The target is a bacterial DUF739 domain-containing protein, possibly a single domain of it.

Target sequence: MIKTNELKGIITKNGLTQKQIAGKIGITPKTFYEKMKKGVFGSDEIQIMIDFLGIENPSEIFFTKQVTLKDTKNN

Starting nanobody, numbered sequentially along the chain: DVQLVESGGGSVQAGGSLRLSCAASGRTSSIELMAWFRQAPGKEREFVVAIIRKIGVASYADSVKGRFTISVDNAKDTVYLQMNSLKPEDTAVYYCAAAYHVSIVESDMDYWGLGTQVTVSS

Predicted complex (target, then binder):
């Protein structure tokens, strides 16, 4: 998923697994994986990850970047 | 249910400044994001800025970076948009939006205000 690729890279650069980050946030690994797949996290989870991973530019990672869906039947 | 009320719009000469406010009321505790969009006559509504209200992280459209600043007063459930160095191209109806999830995509917004007019004269 394009919107989560930088987060995956940061986790790997820190020598961590997604399972370890899930534990830090206080959610199950399954829940973390599904949030990574959707690219949607709550503000509390985002703050924990910023602090734990030392994320410098969180606005580039946690805001959904999605091409406008102009090819839907209504637009 | 959440209501959003914008204020602070008006007319200003190019190079001037305006400050918009958006007050949220109702069941605001689950709102993660507040945002501003704008729509000029005959154009599609476009993203301006969004903020994750609880942690203060913001994302700006390229066209407004360095000129516009968003801030939040969580005690009042209100966001402010300080618009400096205004240009005629900034003339639009400005809409406050709120969402349960962090996004800059218009269709992901759960609530909208009625809008406030900003007019910048050359």
């Amino acid at each position: 998923m394009i919107k989560t690729n930088e987060l995956k890279g940061i986790i790997t650069k820190n020598g961590l697994t997604q399972k370890q980050i899930a534990g830090k946030i206080g959610i199950t690994p399954k829940t973390f994986y599904e949030k990574m797949k959707k690219g949607v996290f709550g503000s509390d989870e985002i703050q924990i990850m910023i602090d734990f991973l030392g994320i410098e530019n969180p606005s580039e990672i946690f805001f959904t970047k999605q091409v406008t869906l102009k090819d839907t039947k209504n637009n | 249910d959440v209501q959003l009320v914008e204020s602070g719009g008006g007319s200003v000469q190019a190079g001037g400044s305006l400050r918009l406010s958006c007050a949220a009321s109702g069941r605001t505790s689950s709102i993660e994001l507040m945002a501003w969009f704008r729509q000029a006559p005959g154009k599609e509504r476009e993203f301006v800025v969004a903020i994750i209200r609880k942690i203060g992280v913001a994302s700006y459209a390229d066209s407004v970076k360095g000129r516009f600043t968003i801030s939040v007063d969580n005690a009042k459930d209100t966001v402010y948009l300080q618009m400096n160095s205004l240009k005629p191209e900034d003339t639009a109806v400005y809409y406050c939006a709120a969402a349960y999830h962090v996004s800059i995509v218009e269709s992901d917004m759960d609530y909208w205000g009625l809008g406030t007019q900003v007019t910048v004269s050359s």

All structures and binding effects described here, however plausible, come from computation and have not been measured.

The first mutant makes three CDR3 substitutions: H to I at position 101, S to T at position 103 and I to D at position 104. It scores about level with the starting nanobody, which remains the working design. Originally, H101 rests against target V40 and I104 against target F63, while S103 has no stable partner. Aspartate seems a poor neighbor for an aromatic ring, but the mutant has no reliable pose, so contacts cannot explain the tie.

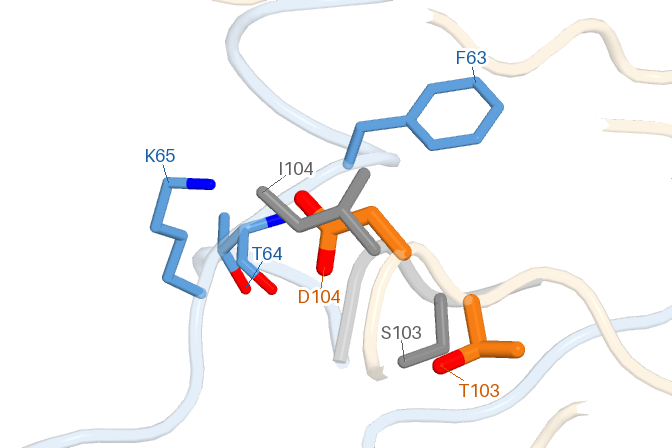
I to D at position 104 and S to T at position 103 near target F63, T64 and K65, with old side chains in gray, new ones in orange and target residues in blue. Here and below, any dashes link polar atoms that lie close in one sampled model; the text counts only contacts that most of the models share.

Combining I to M at position 52, V to Y at position 57 and V to I at position 102 is computed to be strongly favorable, and this mutant becomes the working design. In CDR2, I52 touched target S43 and F63, whereas the longer, flexible M52 lies against I46, F62 and F63. Y57 keeps the valine's contact with target P58, trading the target's S59 and F63 for I50. In CDR3, I102 stays on F63 and adds hydrogen bonds from its backbone to target T64.

Nearby, binder I104 also pairs with the T64 backbone, binder I55 reaches target S43, and the backbone of binder A58 bonds to target S59. Fuller hydrophobic coverage and a better anchored CDR3 probably both help, though this mutant alone cannot divide the credit.

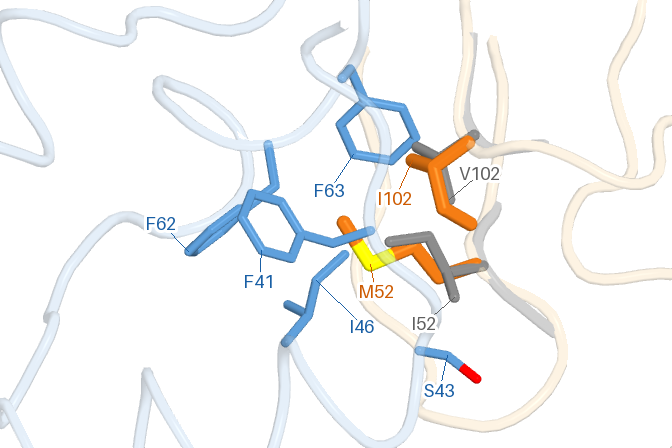
V to I at position 102 and I to M at position 52, with target F41, S43, I46, F62 and F63.

Reverting I to V at position 102 scores far below the working design. Valine still touches target F63, but its backbone bonds to T64 disappear, as does the one from binder I104. The side chains differ by just one methylene group, which suggests that isoleucine's extra bulk seats the loop where its backbone can meet the target's. I102 stays.

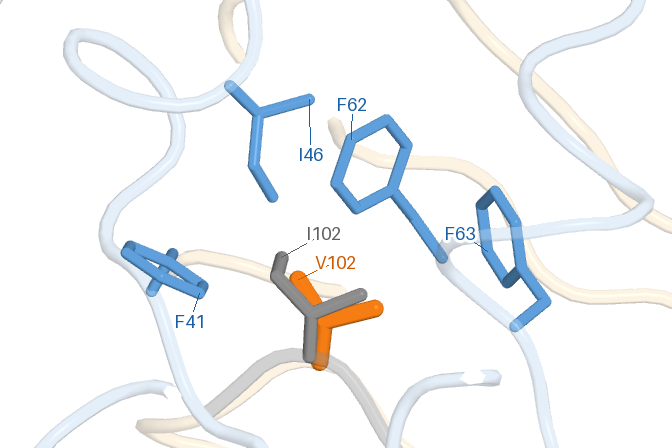
I to V at position 102, with target F41, I46, F62 and F63.

With D to N at position 110, the mutant scores above the working design and replaces it. Neither residue at this CDR3 position makes a lasting contact with the target. The substitution removes a negative charge while keeping nearly the same shape, but the contacts do not explain the gain.

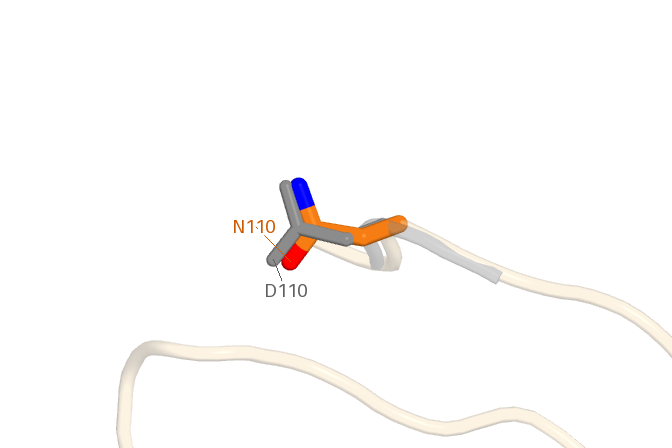
D to N at position 110, with no target residue close enough to be drawn.

Changing I to Q at position 102, S to T at position 103 and I to P at position 104 is computed to be strongly unfavorable. In the working design, I102 packs against target S43 and F63, S103 touches T64, and I104 lies against F63 and K65. All three hydrogen-bond to T64. The mutant yields no dependable pose. Glutamine puts a polar group at a hydrophobic contact, and proline lacks the backbone amide hydrogen, so either could disrupt this pairing.

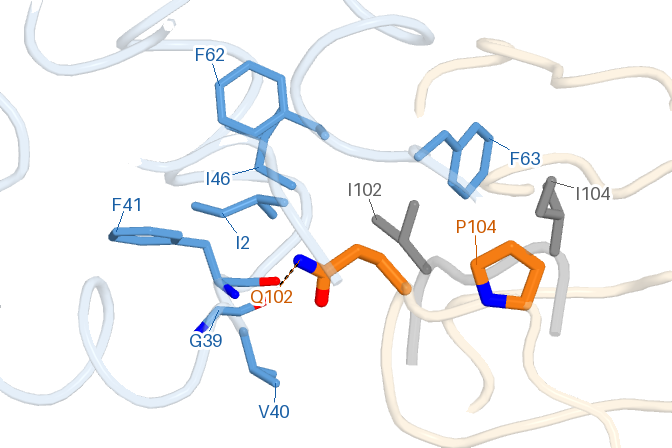
I to Q at position 102 and I to P at position 104, with target residues including V40, F41, I46, F62 and F63.

A mutant carrying A to F at position 50 and H to F at position 101 scores far below the working design. Binder A50 sits against target F63 and H101 against V40, and with the substitutions no placement is convincing. A ring in place of alanine's methyl group may crowd F63, while phenylalanine at 101 gives up histidine's polar nitrogens. Their effects cannot be separated here.

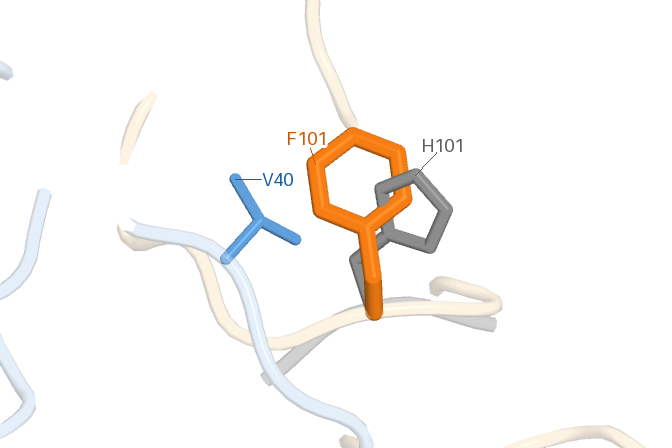
H to F at position 101, beside target V40.

The pair M to L at position 52 and I to L at position 104 is also computed to be highly unfavorable. M52 spans target I46, F62 and F63, and I104 covers F63 and K65, but the leucine mutant has no trustworthy pose. Both substitutions preserve hydrophobicity, so shape is the likelier problem: leucine is branched where methionine is straight, and it branches farther from the backbone than isoleucine does.

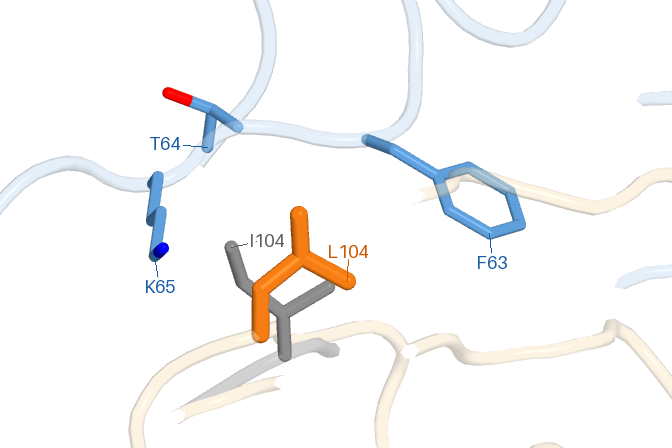
I to L at position 104, with target F63, T64 and K65.

On its own, H to G at position 101 scores well below the working design, by a large margin. Glycine removes the ring that lay against target V40, and the complex can no longer be modelled with confidence. The lost packing may be responsible, or the added flexibility just ahead of the stretch that binds target T64. H101 is kept.

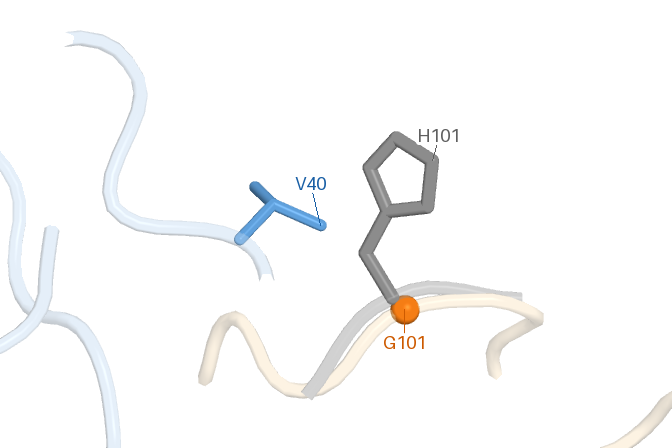
H to G at position 101, beside target V40.

Substituting A to G at position 50 and I to S at position 55 is computed to be very unfavorable. A50 touches target F63, and I55 lies along a target helix at S43, I46 and Q47. The mutant's pose is uncertain. Both substitutions strip nonpolar surface from CDR2, which plausibly leaves these parts of the target poorly covered.

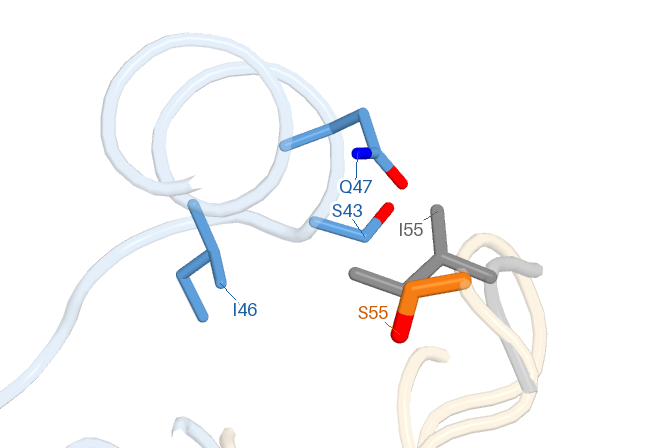
I to S at position 55, laid onto the working design's pose, with target S43, I46 and Q47.

When I to S at position 55 is paired with I to M at position 104, the mutant again scores far below the working design. No reliable pose emerges. Serine is probably too short to cover target I46, and methionine is less constrained than the isoleucine that rests on F63 and K65. Two poor results cast suspicion on S55, although neither isolates it.

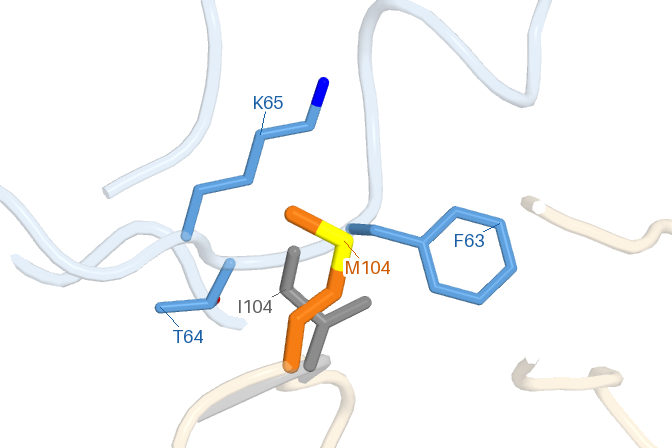
I to M at position 104, laid onto the working design's pose, with target F63, T64 and K65.

Together, S to P at position 59, S to D at position 103 and D to A at position 108 are computed to be strongly unfavorable. Binder S59 packs against target F63, S103 bonds to the T64 backbone, and D108 only grazes T64. The mutant cannot be placed with confidence. Proline may distort the strand at the end of CDR2, and aspartate cannot donate a side-chain hydrogen bond as serine can.

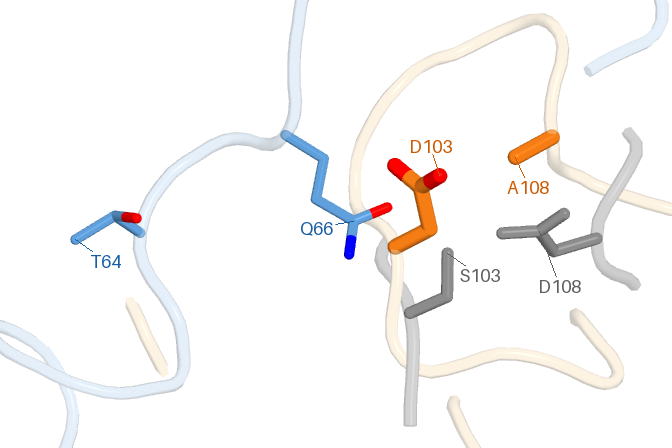
S to D at position 103 and D to A at position 108, with target T64 and Q66.

The mutant with L to T at position 33 and I to T at position 104 scores above the working design and takes its place. In CDR1, L33 packed against target F63, which T33 only brushes. T104 keeps isoleucine's F63 contact and backbone pairing with T64, loses target K65, and adds a side-chain hydrogen bond to the T64 backbone. Binder S103 stops packing on T64 but still bonds to it. Threonine retains isoleucine's branching next to the backbone while supplying a hydroxyl, which may explain the gain, though T33 could also contribute.

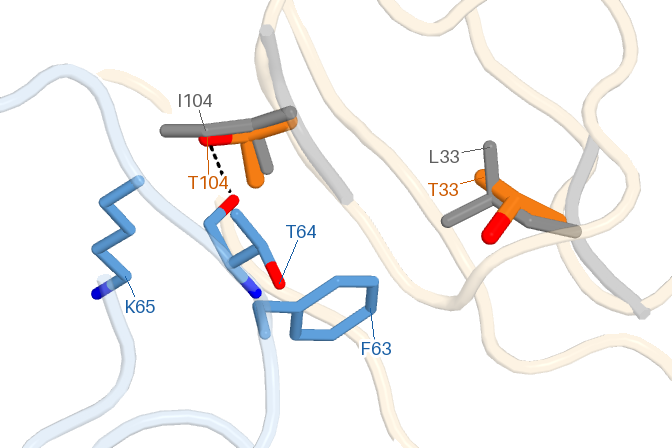
I to T at position 104 and L to T at position 33, with target F63, T64 and K65.

Restoring three starting residues, T to L at position 33, Y to V at position 57 and I to V at position 102, scores far below the working design. L33 regains target F63, V57 exchanges target I50 for S59 and F63, and binder I55 picks up target Q47. However, V102 loses target S43 and its bonds to T64. The bonds from binder S103 to T64 and from binder A58 to target S59 also go. More contact with F63 apparently does not compensate, and the earlier single reversion suggests V102 accounts for at least part of the drop.

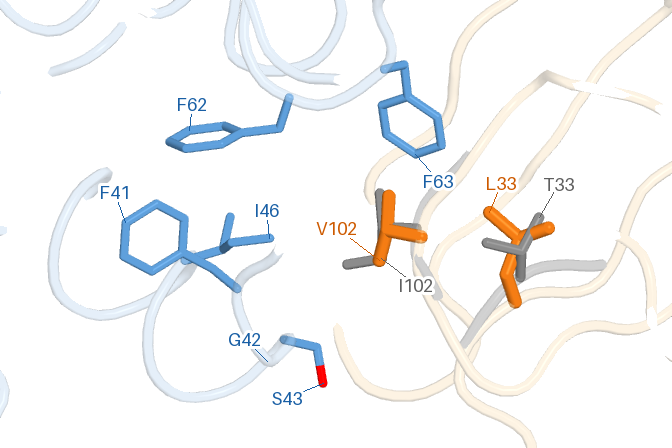
I to V at position 102 and T to L at position 33, with target F41, G42, S43, I46, F62 and F63.

A CDR2 mutant with M to F at position 52, Y to N at position 57 and S to G at position 59 is computed to be highly unfavorable. The original residues cover target I46, I50, P58, F62 and F63 between them, and their replacements give no credible pose. A rigid ring may not fit where methionine does, asparagine offers little to I50 and P58, and glycine removes a side chain from beside F63.

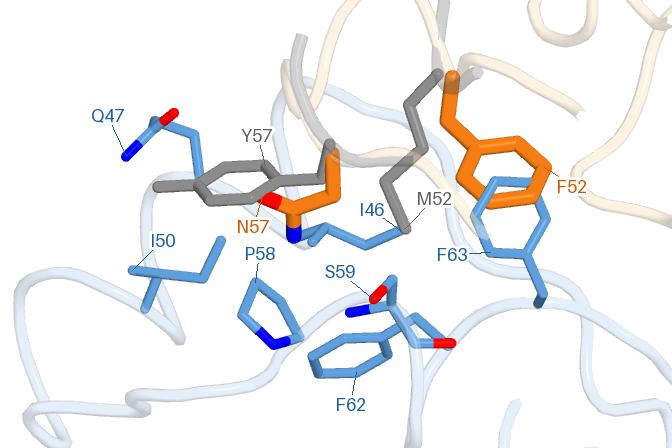
Y to N at position 57 and M to F at position 52, laid onto the working design's pose, with target residues including I46, I50, P58, F62 and F63.

Taken alone, M to I at position 52 scores below the working design. Isoleucine keeps target F63 but no longer reaches I46 or F62, and a new contact between binder I55 and target Q47 does not offset this. The result points to the value of methionine's long, unbranched chain, in keeping with the poor showing of the mutants containing L52 or F52.

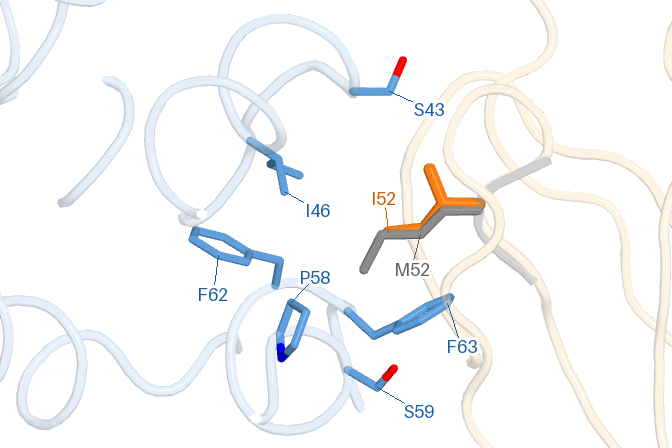
M to I at position 52, with target S43, I46, P58, S59, F62 and F63.

The single substitution S to G at position 103 is computed to be strongly unfavorable. Serine's hydrogen bond to the target T64 backbone is gone, and glycine makes only a glancing contact with F63. Both neighbors, I102 and T104, lose their backbone bonds to T64, even as binder T33 moves onto F63. S103 therefore seems to steady the whole segment, through its hydroxyl or by being less flexible than glycine.

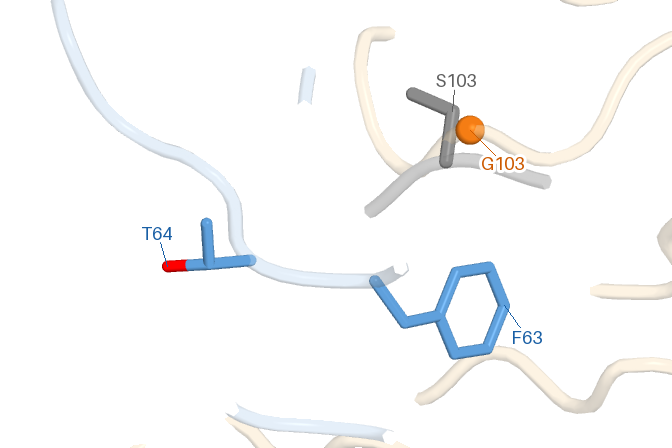
S to G at position 103, with target F63 and T64.

The best design overall carries T33, M52, Y57, I102, T104 and N110. It scores far above the starting nanobody, and its interface is predicted with confidence.

Final sequence: DVQLVESGGGSVQAGGSLRLSCAASGRTSSIETMAWFRQAPGKEREFVVAIMRKIGYASYADSVKGRFTISVDNAKDTVYLQMNSLKPEDTAVYYCAAAYHISTVESDMNYWGLGTQVTVSS

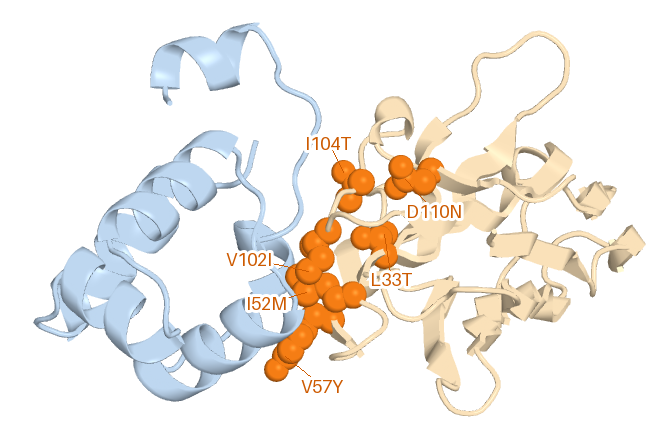
The final complex, with the target in pale blue, the binder in pale orange and the side chains that differ from the start as orange spheres.

The predictions favor a binder that surrounds target F63 and hydrogen-bonds along the adjacent T64. In CDR3, that means isoleucine rather than valine at 102, serine at 103 and a residue branched near the backbone at 104, with threonine in the best design. H101 should remain against target V40, while V105 extends the contact along T64, K65 and Q66.

In CDR2, they favor long, flexible methionine at 52 to reach target I46, F62 and F63. The best design also has hydrophobic I55 on S43 and I46, aromatic Y57 on I50 and P58, and small A50 and S59 beside F63, although these were only varied in combination. Binder E32 bonds to target S43 and was never substituted. Neutral N110 is preferred to aspartate for reasons the contacts do not reveal.

The clearest things to avoid are glycine at 101 or 103, valine at 102 and isoleucine at 52. Proline at 59 or 104, serine at 55 and phenylalanine at 50 are suspect on weaker evidence. Extra packing on F63 is not predicted to help when the hydrogen bonds to T64 are lost.